# An antibody Fv against a lipoyl-binding domain, mutation by mutation

The target is a lipoyl-binding domain-containing protein from Bacillales, possibly just one domain of it.

Target sequence: MFEELITSPYNGVVQQVLVKEHVRIYEWEPLFMIKNDNGELLPVKVGVSGEIQSLEVQEGDNVIPGMVLAYVKEELVVSACD

Starting Fv: VH: EVQLVQSGPELKKPGASVKVSCKASGYTFTFYAINWVRQAPGQGLEWMGWISVLEGYATYADDFKGRFVFSLDTSVSTAYLQISSLKAEDTAVYYCERLGRGSNWGQGTLVTVSS VL: DIQVTQSPSSLSASVGDRVTITCITSTDIRSRLNWYQQKPGKVPKLLISGASYLKPGVPSRFSGSGSGTDFTLTISSLQPEDVATYYCLQLYGGTWTFGQGTKVEIK

Predicted structure:
């Protein structure tokens, strides 16, 4: 299992948090909606499935690029290939 | 519990340097940025800039570009503010704040610059 | 730099009064505004982020509103413990700016 930090790519405010601690997430599902400085509402997604280990922000929090939004324990999908 | 504990007061002469420390505990230090704010005696708050702990990248307000340097030691969960070529107008309380979640401020560090 | 004009610079009100503090910015900052409280002799405390998001533990008598260039902090029923200086901070773009502060007193 690998651990992944989900970071903000934007200056902005957390508009929505779409996940909770200890819930399973799926590849490319939106986890957060960030309203950036231009007023655009942008999703934050990751390309892995896994479980949210910690949630580091809540709605209304200000973020800058590189701040951690969540910490995910990645689960690799094992193919049925023997 | 989240805590930011700053170094003690400093008395300095003009032209000297000072390094203020801000030791974080109760959270994962690399997950949040650190904001630096100044308050001269009897005055309002001034935003100095922030540093991304994960990436180590700092942004400074225009008035604080030059003599003011933010740095980090992640091995001891500590942020630093260094001020070089101190001037009398640098006399102030300097605060660190964990940017983002909650409201977590250091207790402030008084730097006094006098001849 | 984005100019921030906070008003009034000071006010005096009775316990139970509704108090309104305003910040006006020189350019549209969307909702990128924080409100801070600093009680005498204390460190600042973040009350409101994103113009209107009340932080956990902040009494519900505090509220924030506005977007664009005009922003308001409201205390619906002033209490003795609300004696403080209040600051707005604009966080739009690469440089951030505090307002000059509003000192609130009980008369």
């Amino acid at each position: 299992m690998f651990e992944e930090l989900i970071t903000s790519p934007y200056n902005g405010v957390v508009q929505q948090v779409l996940v909770k601690e200890h819930v399973r997430i799926y590849e490319w599902e939106p986890l957060f909606m960030i309203k950036n400085d231009n007023g655009e509402l942008l999703p934050v997604k990751v390309g892995v499935s896994g479980e949210i280990q910690s949630l580091e922000v809540q709605e209304g929090d200000n973020v800058i690029p590189g701040m951690v939004l969540a910490y995910v324990k990645e689960e690799l999908v094992v193919s049925a290939c023997d | 519990e989240v805590q930011l504990v700053q170094s003690g007061p400093e008395l300095k002469k003009p032209g000297a340097s000072v390094k203020v420390s801000c030791k974080a505990s109760g959270y994962t230090f690399t997950f949040y940025a650190i904001n630096w704010v100044r308050q001269a005696p009897g005055q309002g708050l001034e935003w100095m800039g922030w540093i991304s702990v994960l990436e180590g990248y700092a942004t400074y307000a225009d008035d604080f570009k030059g003599r003011f340097v933010f740095s980090l030691d992640t091995s001891v969960s500590t942020a630093y503010l260094q001020i070089s070529s101190l001037k009398a107008e640098d006399t102030a309380v300097y605060y660190c704040e964990r940017l983002g979640r909650g409201s977590n401020w250091g207790q402030g560090t008084l730097v006094t610059v006098s001849s | 730099d984005i100019q921030v004009t906070q008003s009034p610079s000071s006010l005096s009100a009775s316990v139970g009064d509704r108090v309104t503090i305003t910040c006006i910015t020189s350019t549209d900052i969307r909702s990128r505004l924080n409100w801070y409280q600093q009680k005498p002799g204390k460190v600042p405390k973040l009350l409101i982020s994103g113009a209107s998001y009340l932080k956990p533990g902040v009494p519900s008598r505090f509220s924030g509103s506005g977007s664009g260039t005009d922003f308001t902090l409201t205390i619906s029923s002033l209490q003795p413990e609300d004696v403080a200086t209040y600051y707005c901070l604009q966080l739009y773009g690469g440089t951030w700016t505090f307002g000059q502060g509003t000192k609130v007193e009980i008369k």

The site spans strands and loops, mainly from S54 to V68, with L5, N11 to Q15 and K35 to G39 alongside. It offers hydrophobic side chains (L5, I64, M67, V68), acidic ones (D37, E56, D61) and the amide of N62.

Binder residues are marked HC (heavy chain) or LC (light chain), and unmarked residues belong to the target. Numbering is sequential along each chain. All structures and binding effects here are computed, and would need experiments to confirm them.

Each variant is made from and compared with the incumbent, the best design so far.

## LC P56->Q

Following LC P56->Q, the complex is predicted to be about equally stable. The proline in CDR-L2 only grazes Q58, and glutamine finds no lasting contact, so little is at stake. The starting design remains the incumbent.

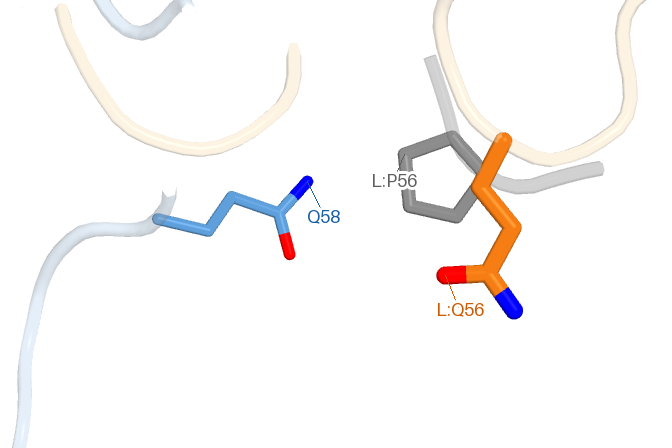
LC P56->Q beside Q58, with the old side chain gray, the new one orange and the target blue. Only one of the repeated predictions is pictured each time, with dashes for its possible hydrogen bonds; the text counts only contacts that most of the models share.

## HC S52->V

I'd call HC S52->V a predicted winner for binding. Serine in CDR-H2 merely brushes P65, whereas valine rests against I64 and G66. A small branched hydrocarbon probably suits this nonpolar surface better than a hydroxyl does. The variant becomes the incumbent.

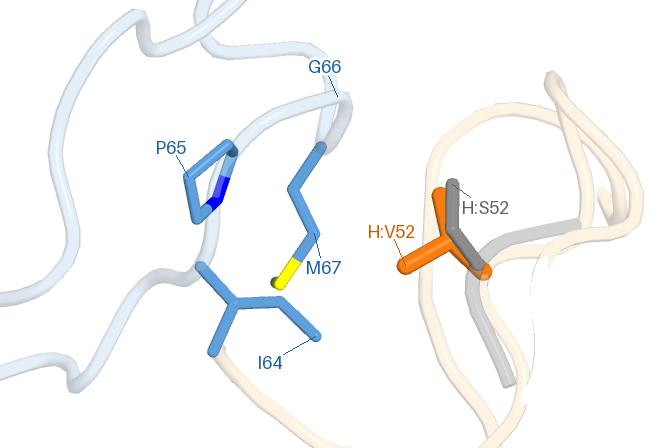
HC S52->V with target I64, P65, G66 and M67.

## LC R32->Y

With LC R32->Y, the binder is expected to bind far less strongly. The CDR-L1 arginine forms a salt bridge with D37, hydrogen-bonds to N62 and the G12 backbone, and lies against G12 and V13. The tyrosine variant cannot be placed reliably, so a poor fit for its rigid ring is only a guess. Arginine stays.

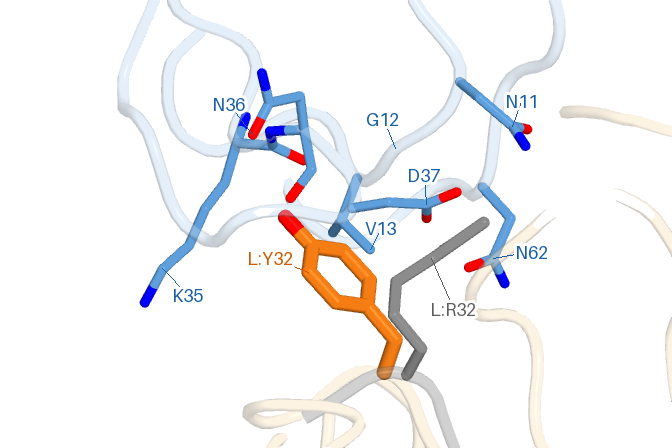
LC R32->Y laid onto the earlier design's pose, near target G12, V13, D37 and N62.

## HC G56->R and HC L99->F

Against the target, HC G56->R with HC L99->F makes for a better predicted binder. In CDR-H3, phenylalanine keeps leucine's contacts with I64 and M67 and also reaches N62. HC position 56 has no steady contact before or after. Fuller packing by the ring is plausible, but neither mutation is tested alone. Both carry forward.

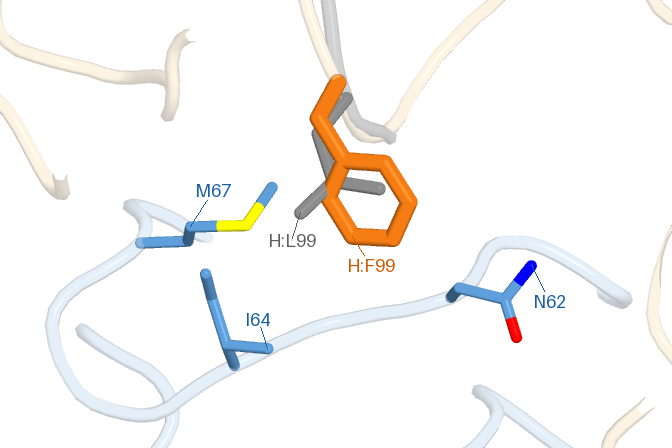
HC L99->F with target N62, I64 and M67.

## LC R30->S

In this model, LC R30->S appears to leave the binder better at binding. Both residues only skim D37 to G39, with serine also near K35, but neighboring LC R32 gains packing against D37. Removing a long, charged side chain may let that neighbor settle. The serine is kept.

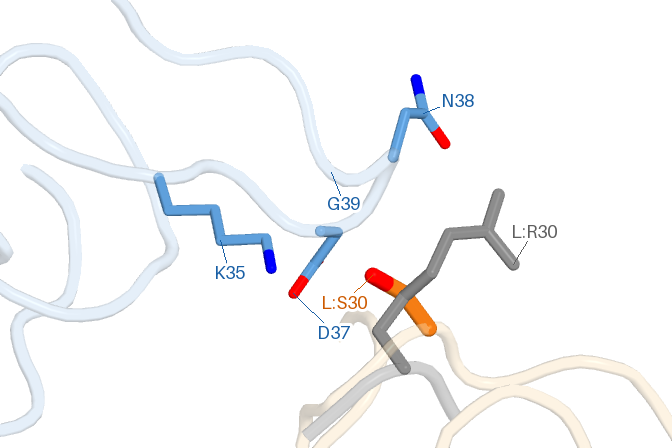
LC R30->S with target K35, D37, N38 and G39.

## LC N34->G

Following LC N34->G, the modelled complex is less stable. Glycine cannot replace the CDR-L1 asparagine's hydrogen bond to N62, and LC L91 also loses its packing there. HC F99 picks up V63, apparently too little compensation for leaving N62 short of a polar partner. The incumbent stands.

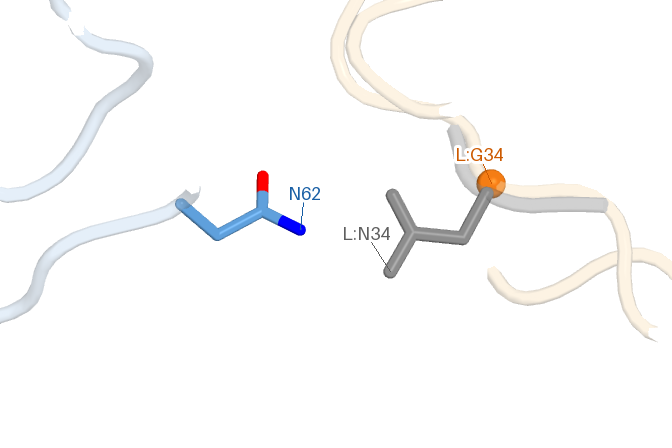
LC N34->G with target N62.

## HC V52->S

I'd call HC V52->S a loser for predicted binding. Returning to serine gives up the packing against I64 and G66, and LC R32 stops packing against D37. The reversal supports the earlier inference that this spot prefers a compact nonpolar group. Valine stays.

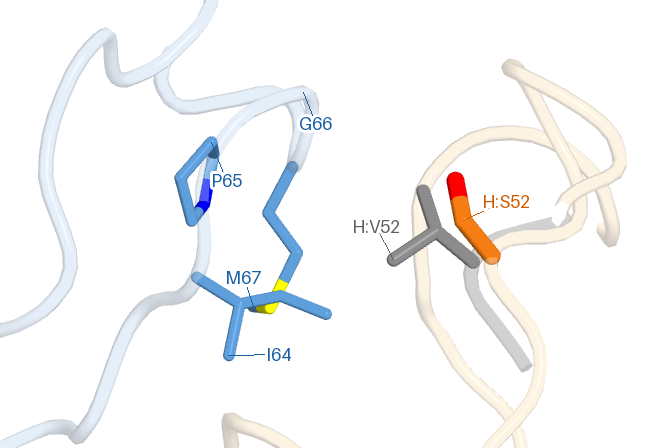
HC V52->S with target I64, P65, G66 and M67.

## HC R101->P

If the binder takes HC R101->P, it is predicted to bind less strongly. The CDR-H3 arginine hydrogen-bonds to the L55 backbone and lies along E56, Q58 and D61, an acidic stretch that should welcome its charge. Proline, short and unable to donate a hydrogen bond, hardly reaches E56 and D61, and HC Y32 loses packing against E56. The mutation is dropped.

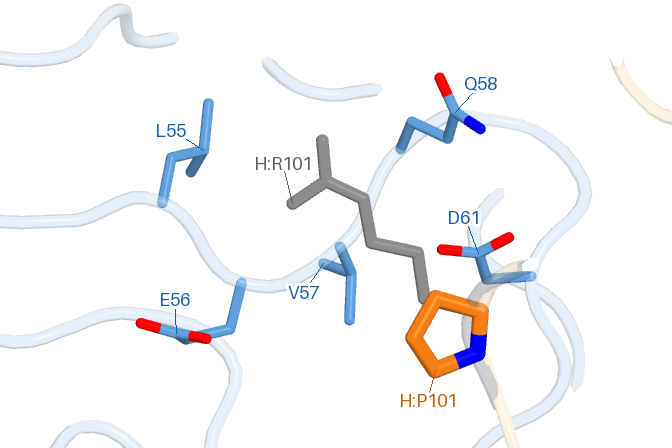
HC R101->P with target L55, E56, Q58 and D61.

## LC Y53->H

Against the target, LC Y53->H makes for a worse binder in the model. The CDR-L2 tyrosine covers V13, E59 and G60, while histidine retains only G60. The smaller ring seems unable to span the patch, and tyrosine stays.

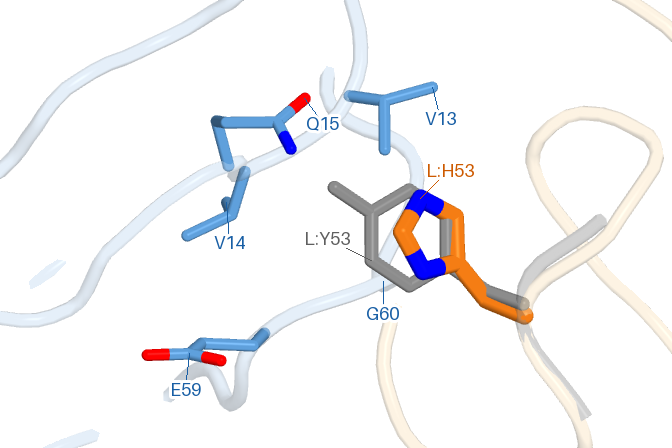
LC Y53->H with target V13, Q15, E59 and G60.

## LC S49->H

In this model, LC S49->H appears to leave the binder far worse at binding. Histidine preserves this framework serine's hydrogen bond to the G60 backbone and even adds packing there. However, LC Y53 loses V13 and E59, and HC Y32 loses packing against E56. The added bulk probably disturbs the surrounding interface, so a local gain can mislead. Serine stays.

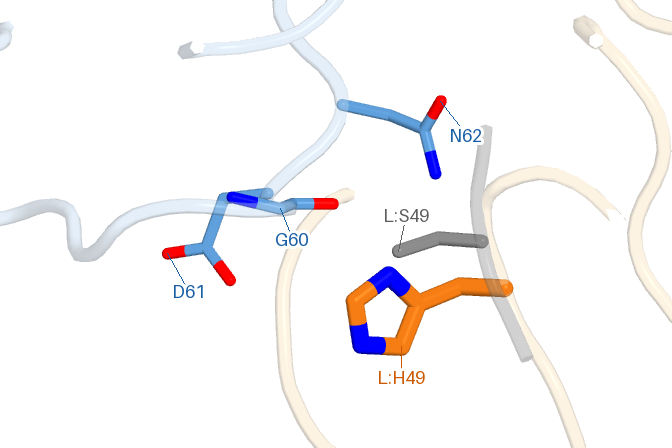
LC S49->H with target G60, D61 and N62.

## HC W50->F, LC R32->L, LC G94->S and LC T95->S

Following HC W50->F, LC R32->L, LC G94->S and LC T95->S, the complex is computed to be more stable. Phenylalanine meets I64 as tryptophan does. Leucine keeps the packing against G12 and D37 but surrenders arginine's salt bridge and hydrogen bonds. LC positions 94 and 95 make no steady contact either way.

Elsewhere, HC Y57 gains packing and a hydrogen bond at P65, and the LC L91 backbone bonds to N11. LC L91 leaves N62, and LC G93 loses its bond to D37. The interface seems to readjust, with no single mutation clearly responsible. All four enter the incumbent.

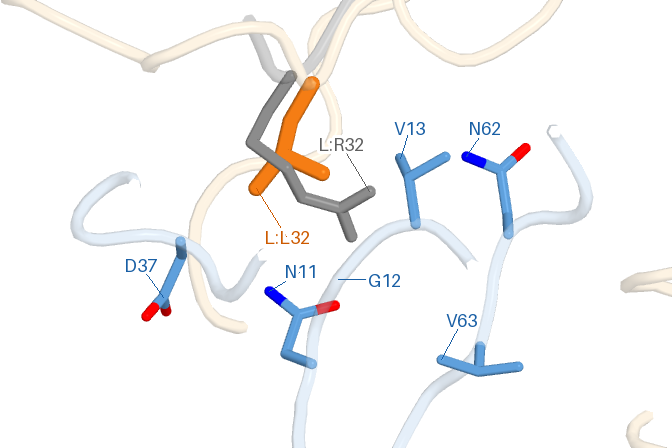
LC R32->L with target N11, G12, D37 and N62.

## LC N34->S

I'd call LC N34->S about neutral for predicted binding. Serine hydrogen-bonds to N62 just as asparagine does. Set beside the glycine result, this suggests that the bond matters more than which residue supplies it. The incumbent keeps asparagine.

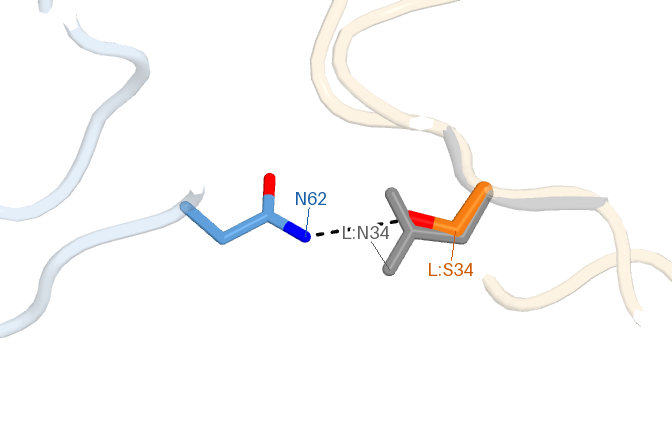
LC N34->S with target N62.

## LC Y92->N

With LC Y92->N, the binder is expected to bind about as strongly. In CDR-L3, asparagine retains tyrosine's packing against D37 and adds a hydrogen bond to its backbone. LC L91 regains N62, and LC G93 regains its bond to D37. These extra contacts bring no clear benefit, for reasons the structure does not reveal. Tyrosine stays.

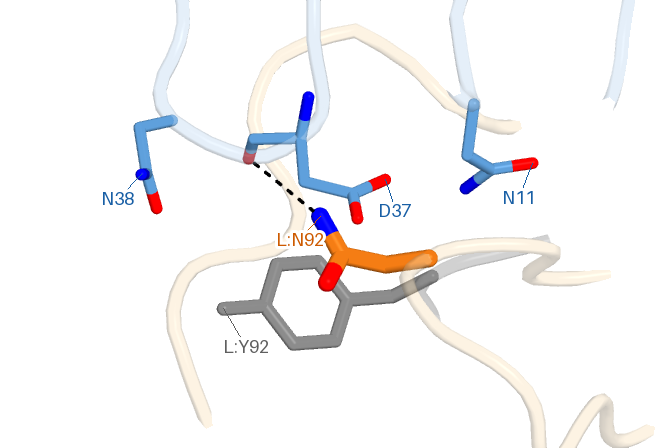
LC Y92->N with target N11, D37 and N38.

## HC F31->N and HC G100->S

Against the target, HC F31->N with HC G100->S makes for a worse predicted binder. In CDR-H1, asparagine keeps the contacts with E56 and V68 and adds hydrogen bonds to E56 and Y71, but loses L5. Serine bonds to the N62 backbone, where glycine is only loosely engaged. HC R101 trades packing against D61 for a bond to the E56 backbone.

New hydrogen bonds must compete with water and may not repay lost hydrophobic packing, though either mutation could be at fault. Neither is kept.

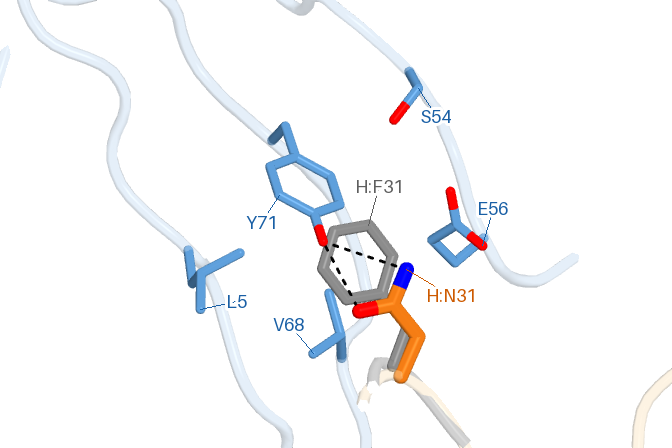
HC F31->N with target L5, E56, V68 and Y71.

## HC Y32->I, HC V52->W, LC S30->N and LC Y53->N

In this model, HC Y32->I, HC V52->W, LC S30->N and LC Y53->N appear to leave the binder far worse at binding. Isoleucine forfeits tyrosine's hydrogen bonds and packing at E56. Tryptophan holds I64 but not G66, LC N53 keeps only G60, and LC position 30 stays peripheral. HC A33 and HC E55 also lose their packing, and HC Y57 its bond to P65. The damage is too widespread to assign to one mutation, and the incumbent stands.

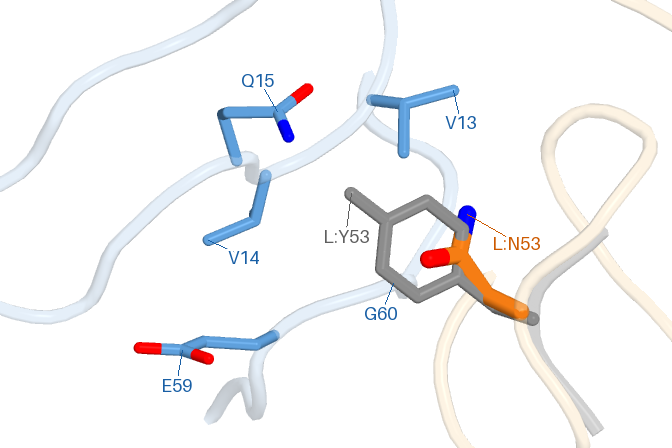
LC Y53->N with target V13, Q15, E59 and G60.

## LC S31->Q and LC L32->R

Following LC S31->Q and LC L32->R, the complex is predicted to be about equally stable. Glutamine, like serine, only brushes the target. Arginine restores the D37 salt bridge and the bonds to G12 and N62. Meanwhile, CDR-L3 exchanges its bonds to N11 for bonds to D37 and N38, and HC R101 loses packing against E56. The two arrangements look comparable, so the salt bridge appears optional. The incumbent is unchanged.

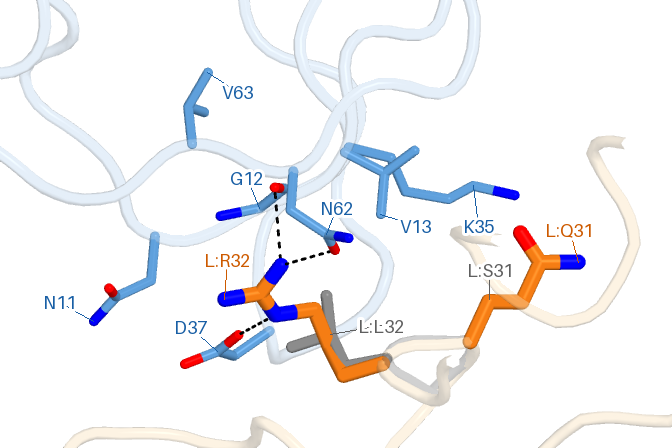
LC L32->R and LC S31->Q with target G12, V13, K35, D37 and N62.

## HC V52->L, HC F99->Y, HC G100->K and LC Y92->N

I'd call the combination of HC V52->L, HC F99->Y, HC G100->K and LC Y92->N a heavy loser for predicted binding. Leucine keeps I64 but loses G66, tyrosine matches phenylalanine's contacts, and asparagine again bonds to the D37 backbone. Lysine reaches V57, D61, M67 and the E56 backbone, while HC Y32, HC A33 and HC E55 all lose packing.

Since LC Y92->N is neutral alone, crowding by the larger HC side chains is a reasonable suspicion, though none is isolated. The variant is discarded.

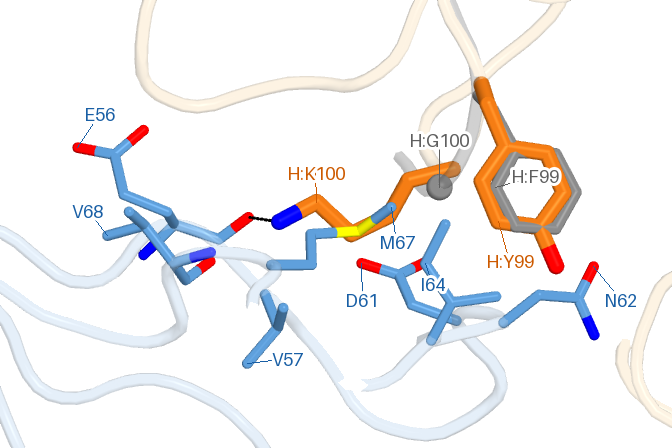
HC F99->Y and HC G100->K with target E56, V57, D61, N62, I64 and M67.

## The resulting design

The best design is the incumbent established by the variant containing HC W50->F. It carries HC W50->F, HC S52->V, HC G56->R, HC L99->F, LC R30->S, LC R32->L, LC G94->S and LC T95->S. It is predicted to bind far better than the start, and its interface is modelled with confidence.

Final Fv: VH: EVQLVQSGPELKKPGASVKVSCKASGYTFTFYAINWVRQAPGQGLEWMGFIVVLERYATYADDFKGRFVFSLDTSVSTAYLQISSLKAEDTAVYYCERFGRGSNWGQGTLVTVSS VL: DIQVTQSPSSLSASVGDRVTITCITSTDISSLLNWYQQKPGKVPKLLISGASYLKPGVPSRFSGSGSGTDFTLTISSLQPEDVATYYCLQLYGSSWTFGQGTKVEIK

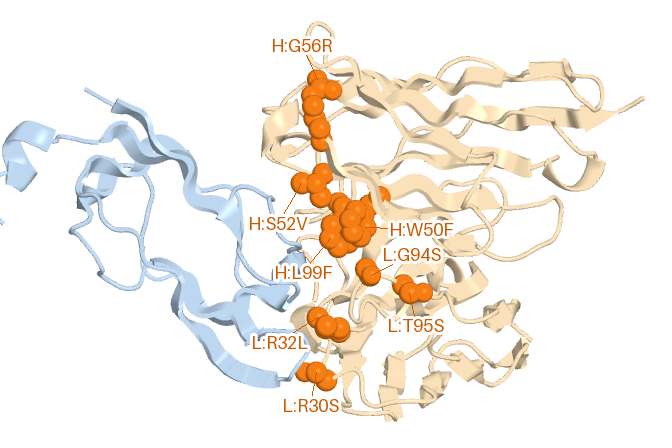
The final complex, with the target pale blue, the binder pale orange and side chains that differ from the start as orange spheres.

## What this target wants from a binder

The predictions favor well-fitted nonpolar groups over I64, G66 and M67. Valine at HC 52 has the most direct support. Phenylalanines at HC 50 and HC 99 share that patch, and HC F31 covers L5 and V68, though these positions are changed only in combinations.

Along L55 to N62, the predictions favor arginine at HC 101, tyrosine at LC 53, a small serine at LC 49 and a hydrogen-bonding asparagine or serine at LC 34. HC Y32 probably helps by holding E56. Near D37 there is more freedom: serine is preferred to arginine at LC 30, but LC 32 accepts leucine or arginine, and LC 92 tyrosine or asparagine.

They disfavor tyrosine at LC 32, histidine at LC 49, glycine at LC 34, proline at HC 101 and smaller replacements at LC 53. Less certainly, they disfavor extra bulk at HC 52 or HC 100. Above all, they favor preserving the packing across the interface over simply adding hydrogen bonds.